The target is a TerB family tellurite resistance protein from a Saprospiraceae bacterium.

Target sequence: MSELKYSYNEFLGLLLIYIAHVDMEFTEDEREMIKNKIGQNALEKVLADFENMSDFQAFQAILSYKGVYYPTTEQKEEIMTDIKKLFLSDHDFSTLEKETYHFLLNMM

Starting nanobody, numbered sequentially along the chain: QVQLQESGGGLVQAGGSLRLSCAVSGITISETLMYWYRQAPGKQRELVAIIADPEHKSYADSAKGRFTISRDNTKNTVYLQMDNLKPEDTAVYYCNARDNRKAYWGQGTQVTVSS

All structures and binding effects described here were computed, not measured.

## Variant 1

The binder's glutamate 31 was changed to leucine and alanine 103 to tyrosine, and predicted binding was stronger. In CDR1, Glu31 had only grazed target Ser54 and Phe56, whereas Leu31 rested against Phe56, a natural partner for a nonpolar side chain. In CDR3, Ala103 had hardly reached target Met24, while Tyr103 lay against target Leu96 and hydrogen-bonded to Thr100. The binder also shifted, so the gain may extend beyond these contacts. Both substitutions were kept.

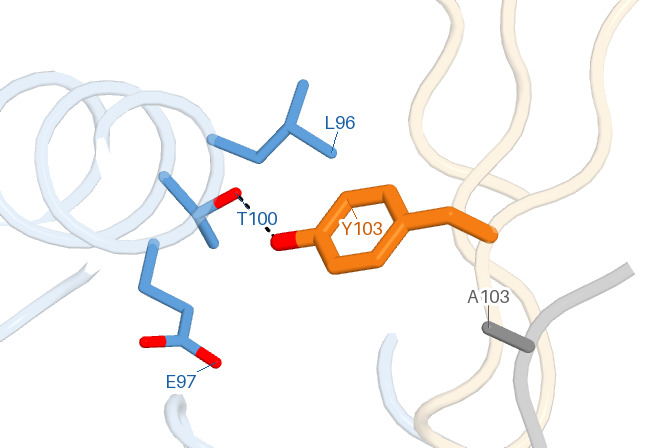
Alanine 103 to tyrosine near target Leu96, Glu97 and Thr100, with the old side chain gray, the new one orange and the target blue. Here and below, any dashes link polar atoms that lie close in one sampled model; a bond that most other predictions lack is treated as absent in the text.

## Variant 2

With leucine 31 changed to phenylalanine and arginine 98 to lysine, predicted affinity fell. Phe31 only brushed target Phe56. In CDR3, Lys98 preserved the salt bridge to target Asp55 but lost arginine's hydrogen bond to the Val22 backbone, suggesting that charge may be only part of this position's job.

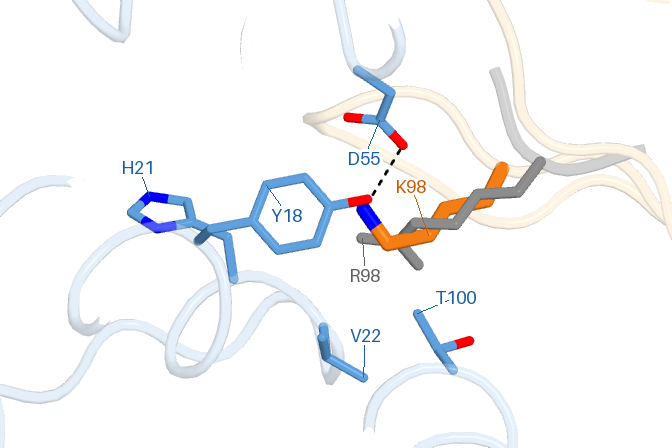
Arginine 98 to lysine near target Val22, Asp55 and Thr100.

## Variant 3

Changing aspartate 99 to histidine and asparagine 100 to tryptophan, both in CDR3, was predicted to be advantageous. Both original residues had merely skimmed target Asp55, as His99 still did. Trp100, however, spread over target Asn52, Met53 and Ser54, and its backbone hydrogen-bonded to Asp55. The broad ring and the removal of a negative charge near Asp55 may both have helped, although binder Arg101 lost its salt bridge there. This became the best design so far.

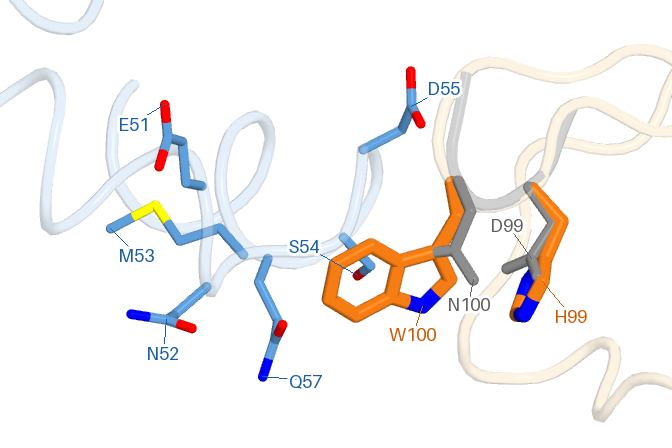
Asparagine 100 to tryptophan and aspartate 99 to histidine beside target Asn52, Met53, Ser54 and Asp55.

## Variant 4

Histidine 99 went to tyrosine and tryptophan 100 back to asparagine, and the modelled interaction got weaker. Tyr99 stayed at the fringe of target Asp55, while Asn100 gave up tryptophan's contacts with target Asn52 through Ser54 and its backbone hydrogen bond. Binder Arg101 regained its salt bridge, which apparently could not compensate.

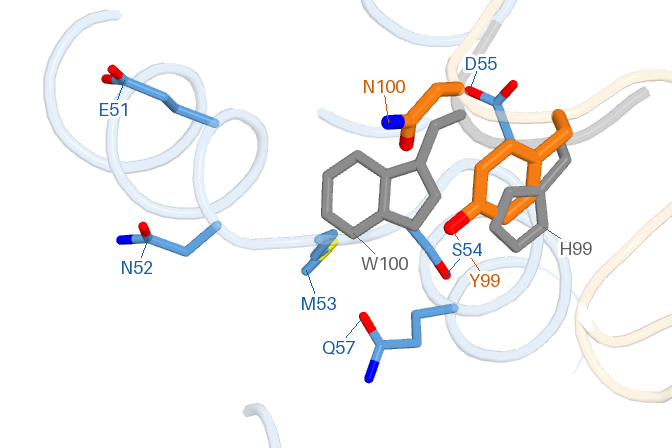
Tryptophan 100 to asparagine and histidine 99 to tyrosine beside target Asn52, Met53, Ser54 and Asp55.

## Variant 5

In CDR2, aspartate 53 to leucine and histidine 56 to methionine were together predicted to be very damaging. Leu53 reached target Phe56, where aspartate had no lasting contact, and Met56 added target Phe59 to histidine's partners, Leu63 and Met107. Elsewhere, binder Tyr35 lost its hydrogen bond to target Thr100 and binder Ser58 left target Phe103. The added nonpolar contact may have come at the cost of the wider fit.

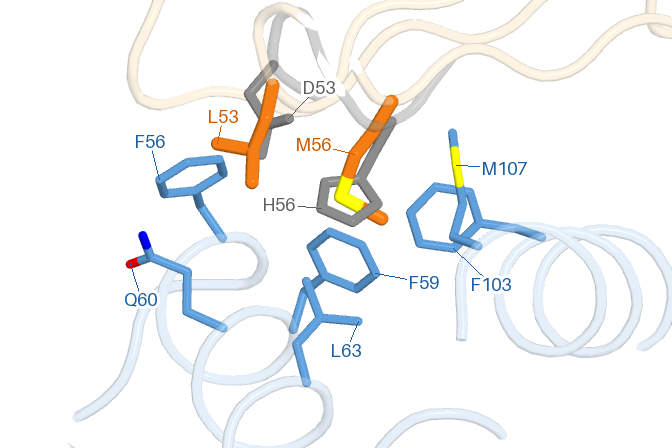
Histidine 56 to methionine and aspartate 53 to leucine near target Phe56, Phe59, Leu63 and Met107.

## Variant 6

Predicted affinity fell sharply when leucine 33 became tryptophan and serine 58 became leucine. In CDR1, Trp33 pressed against target Tyr18, Phe59, Thr100, Phe103 and Leu104, far beyond leucine's light touch. In CDR2, Leu58 kept serine's contact with target Phe103 and added Asn106. Binder Arg98 no longer rested on target Val22, but the contacts hardly explain so large a drop.

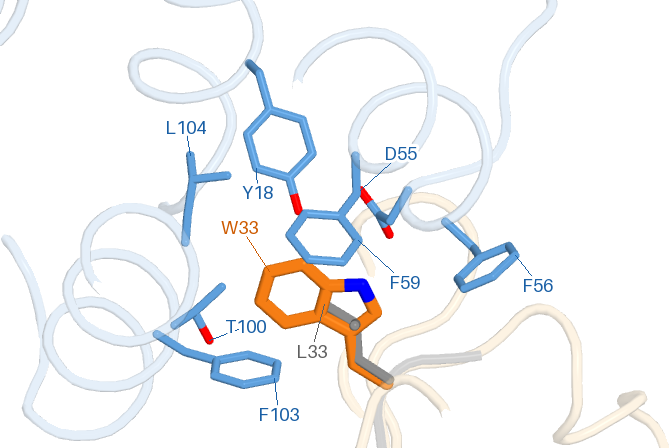
Leucine 33 to tryptophan among target Tyr18, Phe59, Thr100, Phe103 and Leu104.

## Variant 7

Isoleucine 50 to serine, paired with arginine 101 to lysine, was predicted to be tolerated, leaving binding about the same. In CDR2, Ser50 still met target Phe103. In CDR3, Lys101 lay along target His21 and Phe50 and hydrogen-bonded to the Met53 backbone, as arginine had, so one long, hydrogen-bonding side chain seemed able to replace another. Neither substitution was carried forward.

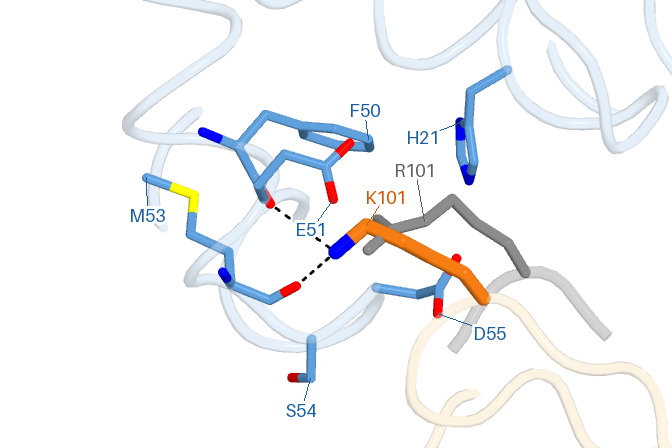
Arginine 101 to lysine near target His21, Phe50, Met53 and Asp55.

## Variant 8

Replacing leucine 31 with isoleucine and tyrosine 103 with glycine gave weaker predicted binding. Ile31 retained the contact with target Phe56. Gly103, having no side chain, lost both the contact with target Leu96 and the hydrogen bond to Thr100, making it the likelier cause.

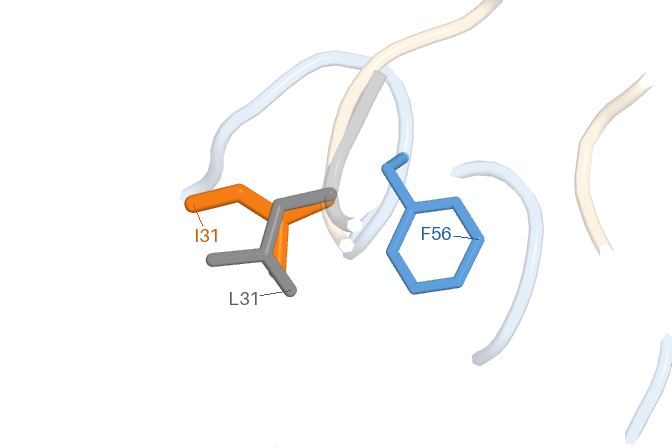
Leucine 31 to isoleucine beside target Phe56.

## Variant 9

Serine 30 to lysine and arginine 101 to glutamate were predicted to be very harmful as a pair. No reliable binding arrangement emerged, so the new contacts are unknown. Ser30, in CDR1, had only skirted target Phe56, but Arg101 had been closely engaged with target His21, Phe50 and Asp55. A glutamate there could plausibly be repelled by Asp55.

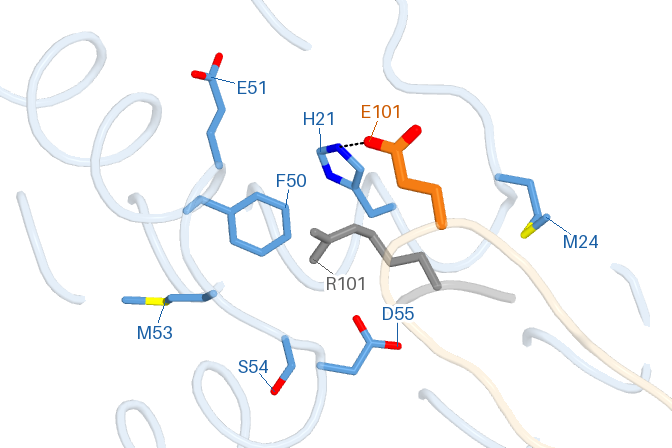
Arginine 101 to glutamate, with target His21, Phe50, Met53 and Asp55.

## Variant 10

Tyrosine 35 was changed to histidine and arginine 101 to tyrosine, and predicted affinity rose. In CDR1, His35 lost tyrosine's hydrogen bond to target Thr100 and made no steady contact. Tyr101 kept arginine's partners, added target Met24 and Ser54, and hydrogen-bonded to the backbones of Met53 and Asp55. A ring with a polar tip seemed to suit this mix of nonpolar side chains and exposed backbone. Binder Tyr103 also gained a hydrogen bond to the target Leu96 backbone. Both substitutions entered the best design so far.

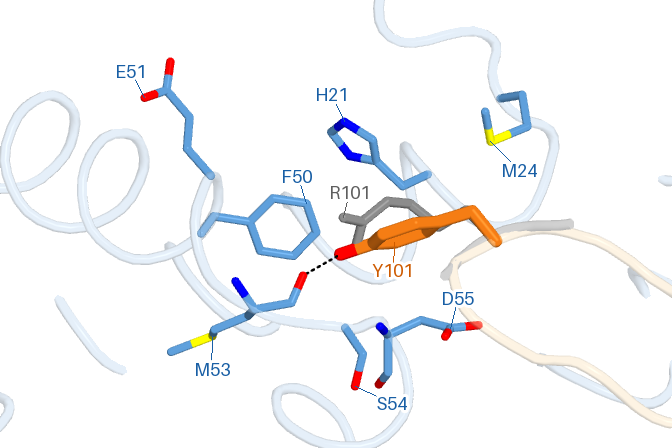
Arginine 101 to tyrosine among target His21, Met24, Phe50, Met53, Ser54 and Asp55.

## Variant 11

After alanine 52 was changed to arginine and tyrosine 103 to asparagine, the modelled interaction got much weaker. The binder could not be placed with confidence. In CDR2, Ala52 had nestled against target Phe56, Phe59 and Phe103, an unpromising setting for a long, charged side chain. Asparagine also lacks the ring that binder Tyr103 had laid on target Leu96, so either substitution could be responsible.

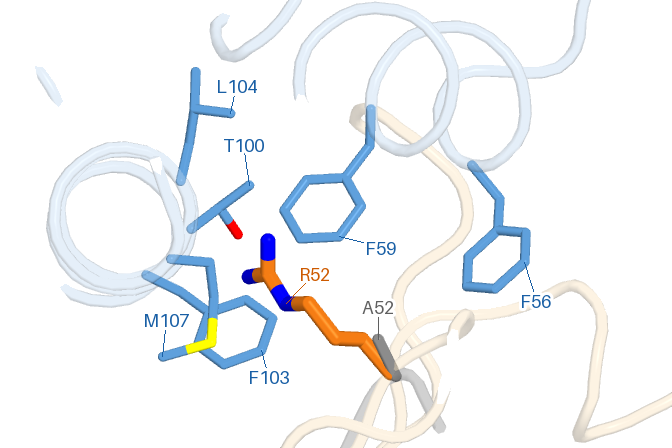
Alanine 52 to arginine, overlaid on the earlier design's pose, near target Phe56, Phe59 and Phe103.

## Variant 12

Returning tyrosine 101 to arginine and tyrosine 103 to alanine made predicted binding far weaker. Arg101 still met target His21 and Phe50 but no longer lay against Met24, Ser54 or Asp55. Ala103 lost its hold on target Leu96 and Thr100. The two tyrosines, on separate patches of the target, appeared jointly to supply much of the grip.

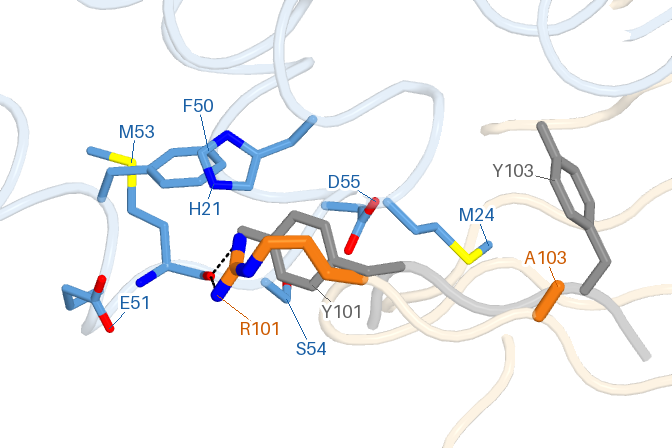
Tyrosine 101 to arginine and tyrosine 103 to alanine, with target His21, Met24, Phe50 and Asp55.

## Variant 13

Alanine 52 to methionine, together with aspartate 53 to glycine, was predicted to be highly damaging. Met52 kept alanine's aromatic partners and reached target Asp55, while Gly53 lost aspartate's faint contact with target Gln60. Binder Arg98 came away from target Val22. The larger residue may have displaced the binder, or glycine may have loosened CDR2.

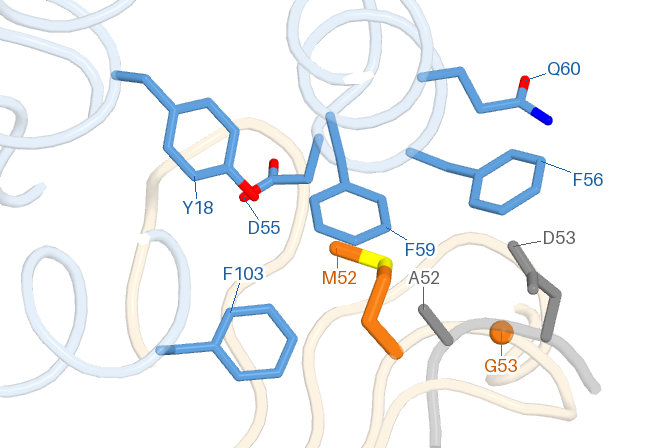
Alanine 52 to methionine and aspartate 53 to glycine near target Asp55, Phe56, Phe59, Gln60 and Phe103.

## Variant 14

Leucine 31 became arginine and tyrosine 101 became isoleucine, and predicted affinity fell steeply. The complex had no dependable pose. Leu31 had by now been only marginally in touch with target Phe56, so the loss of Tyr101 is the more plausible cause: isoleucine is shorter and its side chain cannot hydrogen-bond to the target backbone.

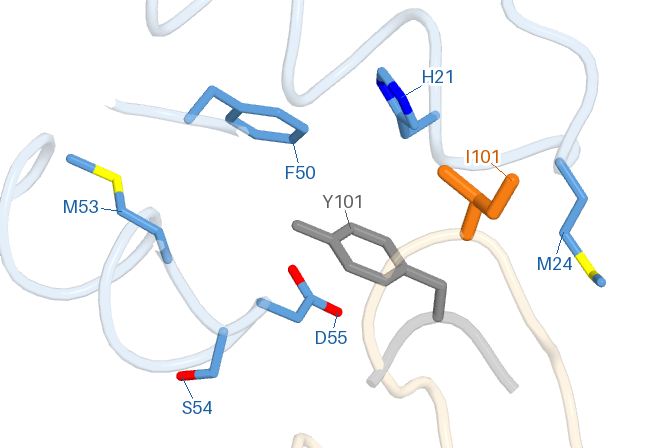
Tyrosine 101 to isoleucine, with target His21, Met24, Phe50, Met53 and Asp55.

## Variant 15

Combining leucine 31 to arginine with alanine 52 to valine was predicted to be very harmful. Arg31 lay more fully against target Phe56 than leucine had. Val52 kept target Phe56 and Phe59 but exchanged Phe103 for Met107. In CDR3, Tyr101 left target Met24 and Tyr103 lost its hydrogen bond to the target Leu96 backbone, hinting that even modest extra bulk at position 52 unsettled the fit.

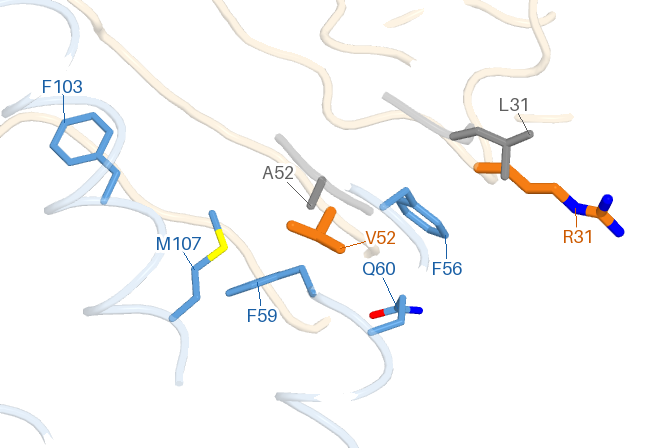
Alanine 52 to valine and leucine 31 to arginine near target Phe56, Phe59, Phe103 and Met107.

## Variant 16

With leucine 31 changed to phenylalanine and asparagine 96 to glutamine, the modelled interaction got weaker. Phe31 made closer contact with target Phe56, and Gln96 in CDR3, like asparagine, only grazed target Leu96. Binder Tyr103 again lost its hydrogen bond to the target backbone, which may have contributed.

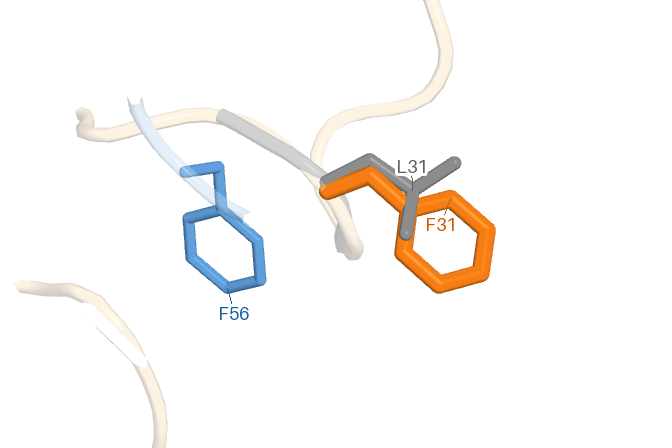
Leucine 31 to phenylalanine beside target Phe56.

## The final design

Variant 10 was the best overall, with a confidently modelled interface and far stronger predicted binding than the starting nanobody. It carried Leu31, His35, His99, Trp100, Tyr101 and Tyr103.

Final sequence: QVQLQESGGGLVQAGGSLRLSCAVSGITISLTLMHWYRQAPGKQRELVAIIADPEHKSYADSAKGRFTISRDNTKNTVYLQMDNLKPEDTAVYYCNARHWYKYYWGQGTQVTVSS

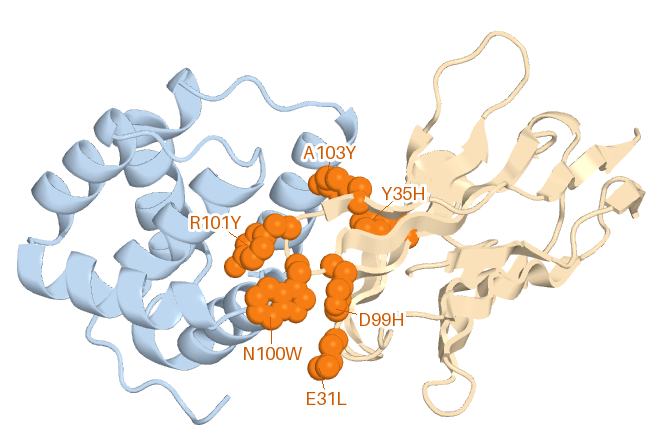
The final complex, with the target pale blue, the binder pale orange and side chains that differ from the start as orange spheres.

## What this target wants

The predictions favor large aromatic side chains in CDR3, supported by hydrogen bonds: tryptophan at 100 over target Met53 and Ser54, tyrosine at 101 among target His21, Met24, Phe50 and Asp55, and tyrosine at 103 against target Leu96 and Thr100. They also favor arginine at 98, which paired with target Asp55 while bonding to the nearby backbone.

Against target Phe56, Phe59 and Phe103, the preference was for compact residues, alanine at binder position 52 and leucine at 33, flanked by the original His56 and Ser58. Binder Ile50 seemed more replaceable.

Since substitutions came in pairs, individual effects remain inferences. Still, the predictions argue against enlarging binder position 52, shrinking 100 or 103, or placing glutamate or isoleucine at 101. Extra bulk against the target's phenylalanines often added contacts while weakening predicted binding.